# Substitutions in a minibinder against the mouse macrophage mannose receptor

The target was a C-type lectin domain of mouse macrophage mannose receptor 1.

Target sequence: FYGHCYYFESSFTRSWGQASLECLRMGASLVSIETAAESSFLSYRVEPLKSKTNFWIGMFRNVEGKWLWLNDNPVSFVNWKTGDPSGERNDCVVLASSSGLWNNIHCSSYKGFICK

Starting minibinder: SVNLDNLIEGFVREQMYEGISVAEAMKEIKKDLNLSKEEYIKRLEKLLKRTGLKLSPEELKKVYKVAEEEN

Here is the predicted structure of the unmutated complex.
Amino acid sequence: FYGHCYYFESSFTRSWGQASLECLRMGASLVSIETAAESSFLSYRVEPLKSKTNFWIGMFRNVEGKWLWLNDNPVSFVNWKTGDPSGERNDCVVLASSSGLWNNIHCSSYKGFICK
Amino acid sequence: SVNLDNLIEGFVREQMYEGISVAEAMKEIKKDLNLSKEEYIKRLEKLLKRTGLKLSPEELKKVYKVAEEEN
């Protein structure tokens, strides 16, 4: 998509931190979703996998309470599920494969992941 | 590209929530990123400054000792 290669892991689940390191070992990072067009592409790609898992993306909440991308790109596009972000200690973000929307959950949860 | 300081901060905080020591989390970081001793110390010191994390003298000794380990 626009010169980017994506890796979708739906067969193995990892915590957010483990998934971050897996992407890094491949020379990539957990995906940053920077535009509505990119979001639509990823939603199309994950929808057939909705029965398997939701997917970690590269957004996390830091100690100051700010939502950041791992690649430090500015956060300009968001696609939160209605009512999210919500909850204490839910500092990591999944892309919901059924909807393409984002929800925050505990970083120790086990999910699939997307590297970019 | 990934901002390594963001990755390290997020990873270490996750590990601490799970009861893993900072030394063990940073050991995995050093190995996975193949950091030199010098780069490891730089990243460790950035982590401590960014997070304000307070480590006991014993814990500080352990995290700095990781710098001497081969990857």
């Amino acid at each position: 998509f626009y010169g980017h290669c994506y890796y979708f892991e739906s067969s193995f689940t990892r915590s957010w931190g483990q998934a971050s390191l897996e992407c890094l070992r491949m020379g990539a990072s957990l995906v940053s979703i920077e535009t509505a067009a990119e979001s639509s592409f990823l939603s199309y790609r994950v929808e057939p996998l909705k029965s398997k898992t939701n997917f970690w993306i590269g957004m996390f909440r830091n100690v100051e309470g700010k939502w950041l991308w791992l690649n430090d790109n500015p956060v300009s596009f968001v696609n939160w599920k209605t009512g999210d972000p919500s909850g204490e200690r839910n500092d990591c973000v999944v892309l919901a494969s059924s909807s393409g929307l984002w929800n925050n959950i505990h970083c120790s949860s086990y999910k699939g992941f997307i590297c970019k | 590209s990934v901002n390594l300081d963001n990755l390290i901060e997020g990873f270490v905080r996750e590990q601490m929530y799970e009861g893993i020591s900072v030394a063990e989390a940073m050991k995995e970081i050093k190995k996975d990123l193949n950091l030199s001793k010098e780069e490891y110390i730089k990243r460790l010191e950035k982590l401590l400054k960014r997070t304000g994390l307070k480590l006991s003298p014993e814990e500080l000794k352990k995290v700095y000792k990781v710098a001497e380990e081969e990857n």

All structures and binding outcomes described here were predicted by computer, and none was measured.

## Step 1: L7Y

L7, in the binder's first helix, lay against target S20 and was replaced with tyrosine. The variant underperformed the starting design in silico. It could not be placed on the target with confidence, possibly because the ring was too bulky to fit beside the target's helix. The starting design remained the parent, the best design so far and the basis for the next substitution.

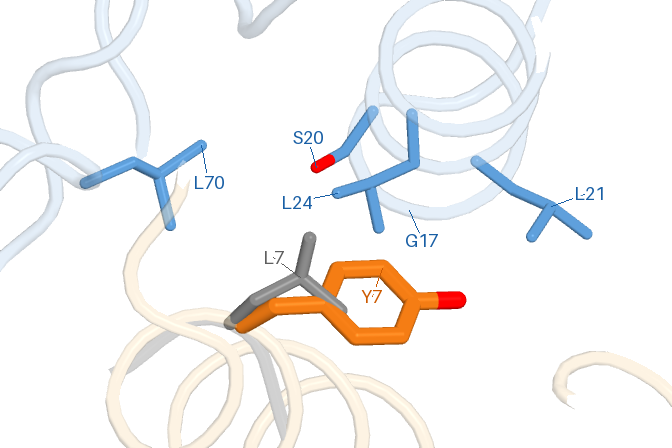
L7Y near target S20, L21 and L24, with the old side chain in gray, the new one in orange and target residues in blue. Each close-up shows one of several predicted models, with close polar atoms joined by dashes; the text counts only contacts that most of the models share.

## Step 2: R13Y

Tyrosine replaced R13 of binder helix 1, which hydrogen-bonded to the backbone of target R61 and N62, touched N62 and V63, and formed a salt bridge with D91. Predicted binding was weaker. No reliable pose emerged, so a poor fit for the rigid ring is only a guess.

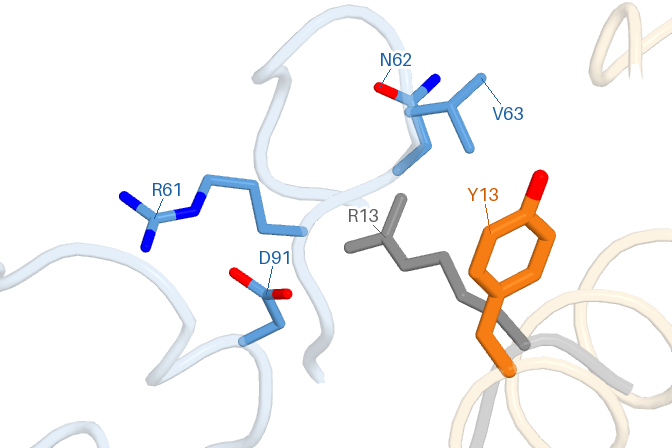
R13Y beside target R61, N62, V63 and D91.

## Step 3: E14M

Binder E14, also in helix 1, hydrogen-bonded to target S15 and the backbone of G17 while resting on C107. With methionine there, the design came out behind in the prediction. Its placement was uncertain, plausibly because methionine cannot reproduce a carboxylate's hydrogen bonds.

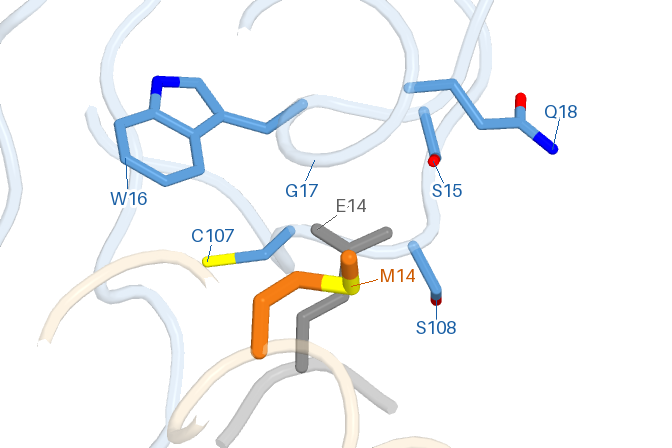
E14M with target S15, G17 and C107.

## Step 4: T51K

In binder helix 3, T51 touched target V63 and was changed to lysine. The variant was predicted to bind more weakly. It had no dependable pose, and a long, charged side chain may be a poor partner for that valine.

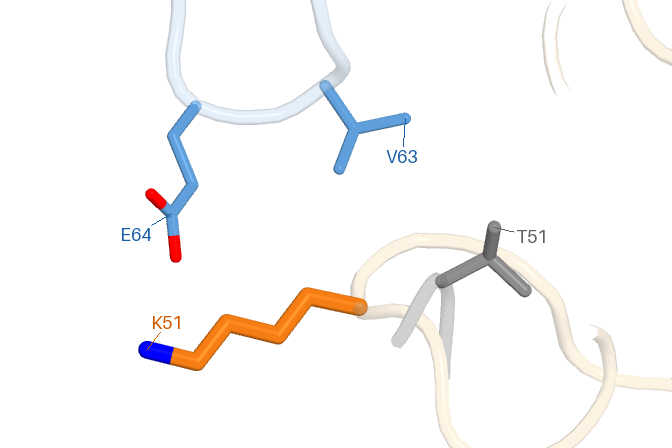
T51K next to target V63 and E64.

## Step 5: Y17W

Y17 of binder helix 1, which leaned on target R89 and H106, became tryptophan. Predicted binding was essentially unchanged, and the parent was kept. The larger ring contacted target D91 and H106, while binder R13 lost its hydrogen bond to the target's N62 backbone, suggesting a roughly even trade.

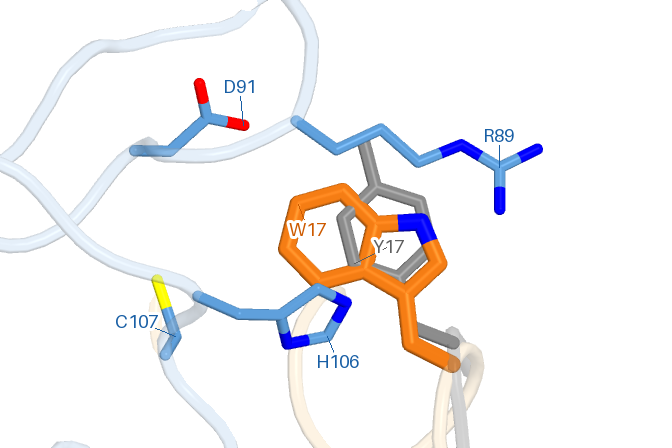
Y17W among target R89, D91 and H106.

## Step 6: L7V

Binder L7, in contact with target S20, was shortened to valine. The design came out level in the prediction and was not adopted. Valine met target L24 and L70 instead, but binder E9 lost its hydrogen bond to the target's V63 backbone, and binder D32 lost contact with target L21. The new hydrophobic contacts may have offset those losses.

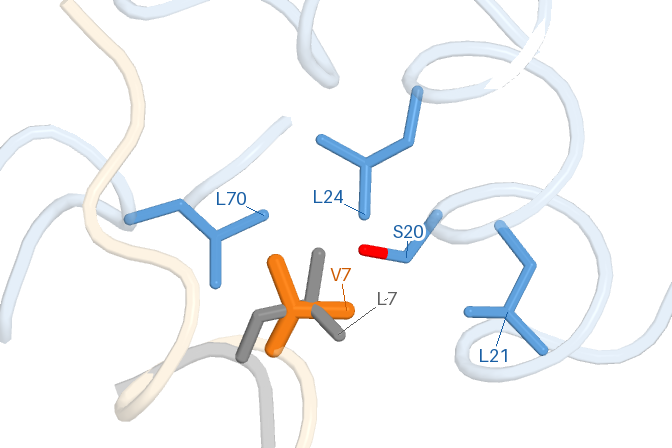
L7V with target S20, L24 and L70.

## Step 7: E14Y

Tyrosine took the place of binder E14, the hydrogen-bonding partner of target S15 and G17. This design underperformed the parent in silico. The complex was not confidently modelled, and a bulky phenol probably could not stand in for the carboxylate at the start of the target's helix.

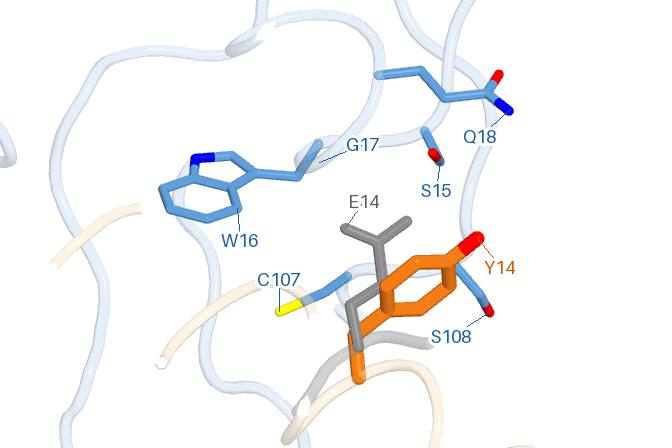
E14Y near target S15, G17 and C107.

## Step 8: L7Q

Glutamine was substituted for binder L7, next to target S20. Predicted binding was far weaker. No trustworthy pose was found, but glutamine is close to leucine in size, so its polarity near target L21, L24 and L70 was the likelier problem.

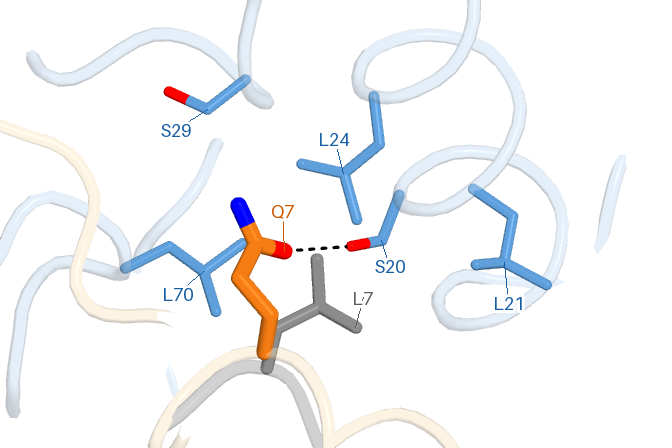
L7Q among target S20, L21, L24 and L70.

## Step 9: Y17F

Phenylalanine replaced binder Y17, removing the hydroxyl from the ring that met target R89 and H106. The variant performed about the same in silico, so the parent stayed. Both contacts survived, which suggests that the hydroxyl contributed little.

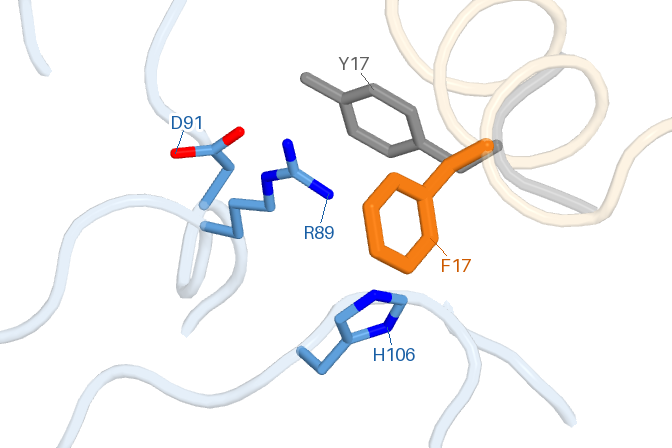
Y17F beside target R89, D91 and H106.

## Step 10: R13M

Binder R13, with its contacts along target R61 to V63 and its salt bridge to D91, was changed to methionine. The design was predicted to bind more tightly and became the parent.

M13 touched only target V63, and binder Y17 lost its contact with target H106, so the contacts alone do not explain the gain. Perhaps arginine's polar bonds did not repay the cost of pulling its charge out of water, whereas a flexible, nonpolar side chain suited the valine.

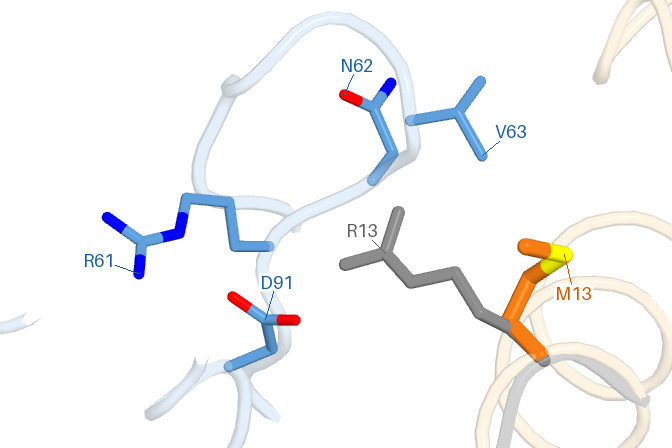
R13M with target R61, N62, V63 and D91.

## Step 11: V2A

In the new parent, V2 in the binder's N-terminal loop sat against target L24 and S29. Trimming it to alanine put the design far behind in the prediction. Alanine only grazed target L24, S29, L70 and N71, and was probably too small to fill the space between them.

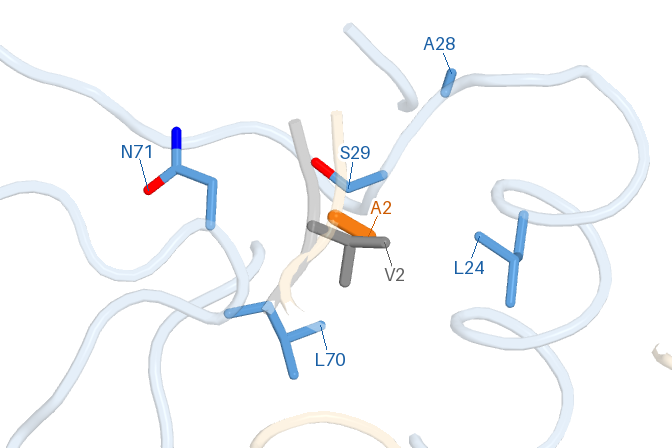
V2A near target L24, S29, L70 and N71.

## Step 12: E28M

Methionine replaced E28 of binder helix 2, which made only glancing contact with target Q18 and L21. Predicted binding stayed about the same, and the substitution was dropped. M28 made no consistent contact with the target, so the position seems peripheral.

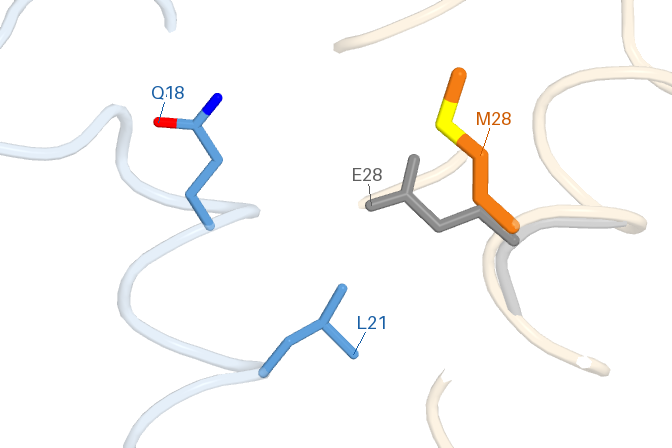
E28M with target Q18 and L21.

## Step 13: E18Y

E18 of binder helix 1 lay against target S108 and hydrogen-bonded to it. With tyrosine in its place, the design was predicted to bind much more weakly. Its position on the target was unresolved, perhaps because the ring could not preserve the bond to serine.

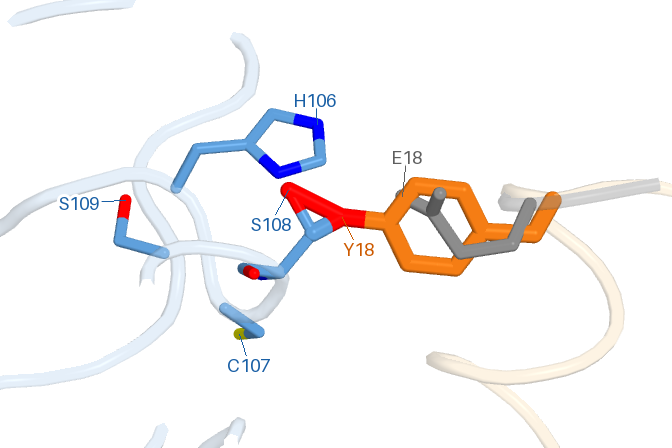
E18Y beside target H106, C107, S108 and S109.

## Step 14: E14K

Lysine reversed the charge of binder E14, which contacted target S15, G17 and C107. The variant heavily underperformed in silico. It gave no convincing pose, as with methionine and tyrosine here. The site likely needs a strong hydrogen-bond acceptor, and the start of a helix generally favors negative charge.

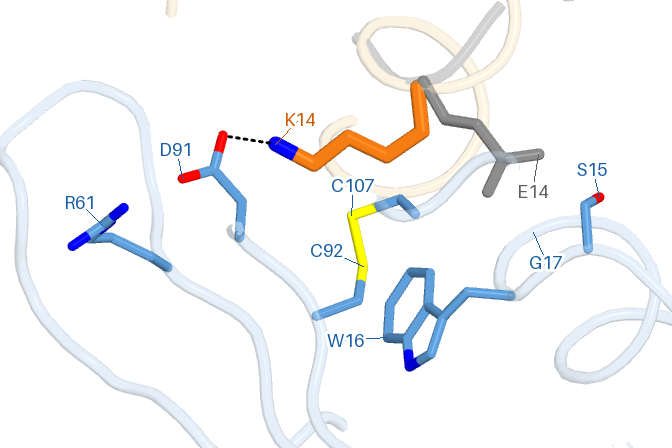
E14K among target S15, G17, D91 and C107.

## Step 15: V2P

Binder V2, resting on target L24 and S29, became proline. The design came out ahead in the prediction, and V2P joined R13M in the parent. Proline kept both contacts and reached target L70, while binder L4 gained a contact with target L24. The ring may have filled this site while stiffening the binder's N-terminus.

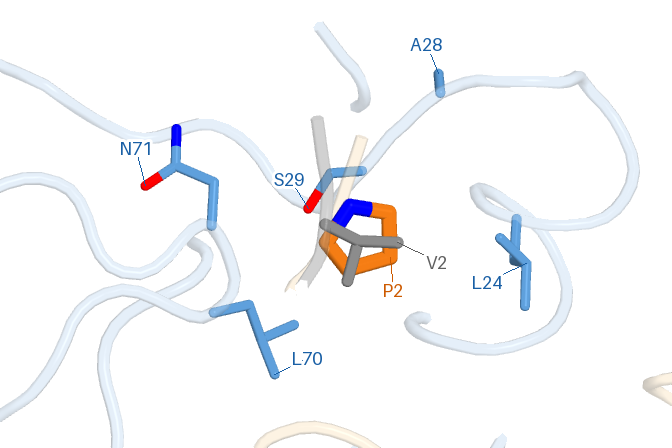
V2P with target L24, S29 and L70.

## Step 16: D32E

D32 of binder helix 2, which touched target L21 and formed a salt bridge with R25, was lengthened to glutamate. Predicted binding was stronger, and the substitution was carried forward. The contacts were the same and offer no clear explanation, though the extra methylene may have eased the reach to target R25.

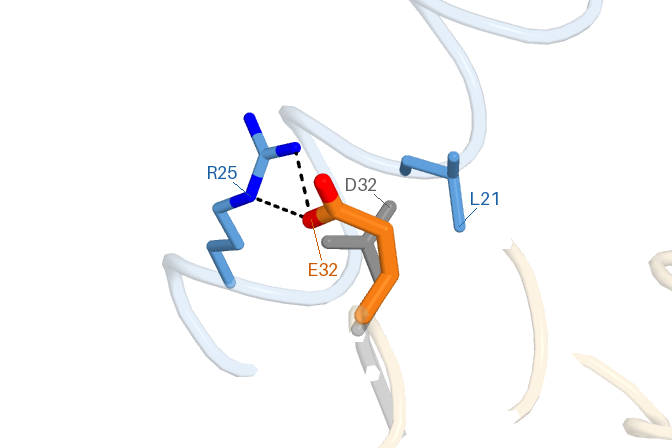
D32E beside target L21 and R25.

## Step 17: E18L

Leucine was substituted for binder E18, the hydrogen-bonding partner of target S108. The variant fell far behind the parent in the prediction. Leucine still touched that serine but could not hydrogen-bond to it, suggesting that glutamate's polar end was what mattered.

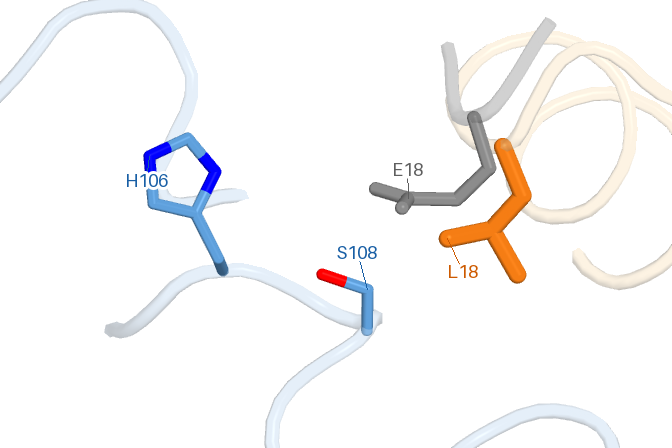
E18L near target H106 and S108.

## Step 18: P2T

Binder P2, seated against target L24 and S29, was changed to threonine. Predicted binding was much weaker. Threonine lost those contacts and only brushed target L70 and D72, although binder L7 gained a contact with target L21. A polar, less constrained residue probably held the loop in place poorly.

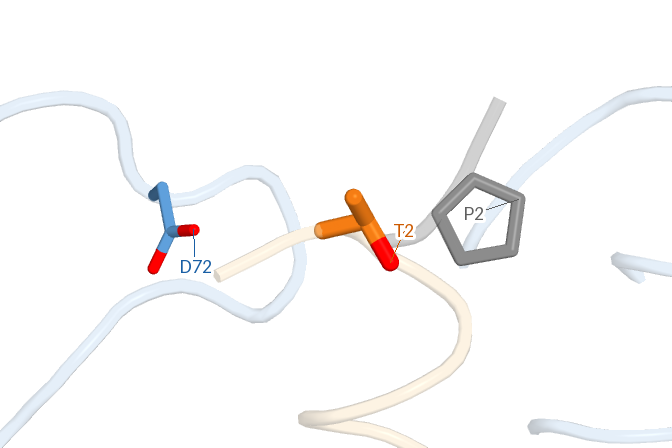
P2T near target D72, with the old binder overlaid on the new pose.

## The resulting design

The best design carried V2P, R13M and D32E. It far outperformed the starting design in silico, and its interface was modelled with confidence.

Final sequence: SPNLDNLIEGFVMEQMYEGISVAEAMKEIKKELNLSKEEYIKRLEKLLKRTGLKLSPEELKKVYKVAEEEN

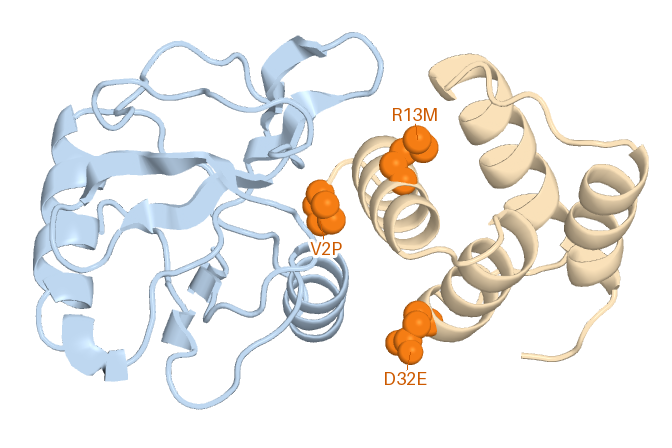
The whole final complex, with the target in pale blue, the binder in pale orange and the side chains that differ from the start as orange spheres.

## What this target wants from a binder

The predictions favored glutamate at three binder positions: E14 against target S15 and G17, E18 against target S108, and E32 against target R25. Every replacement tried at 14 or 18 weakened predicted binding.

Nonpolar side chains were preferred at three other binder positions: proline at 2 against target L24 and S29, leucine or valine at 7 beside the target's helix, and methionine at 13 against target V63. Position 17 accepted all three aromatic residues tested, and position 28 appeared to matter little.

Several contacts persisted in the models but were never tested by substitution. Binder N3 and N6 hydrogen-bonded around target L70 and D72, binder E9 bonded to the target's V63 backbone, and binder F11 and L33 covered target L21 and L24.

Besides replacing E14 or E18, the predictions argued against alanine or threonine at binder position 2, a bulky or polar residue at 7, tyrosine at 13 and lysine in place of T51.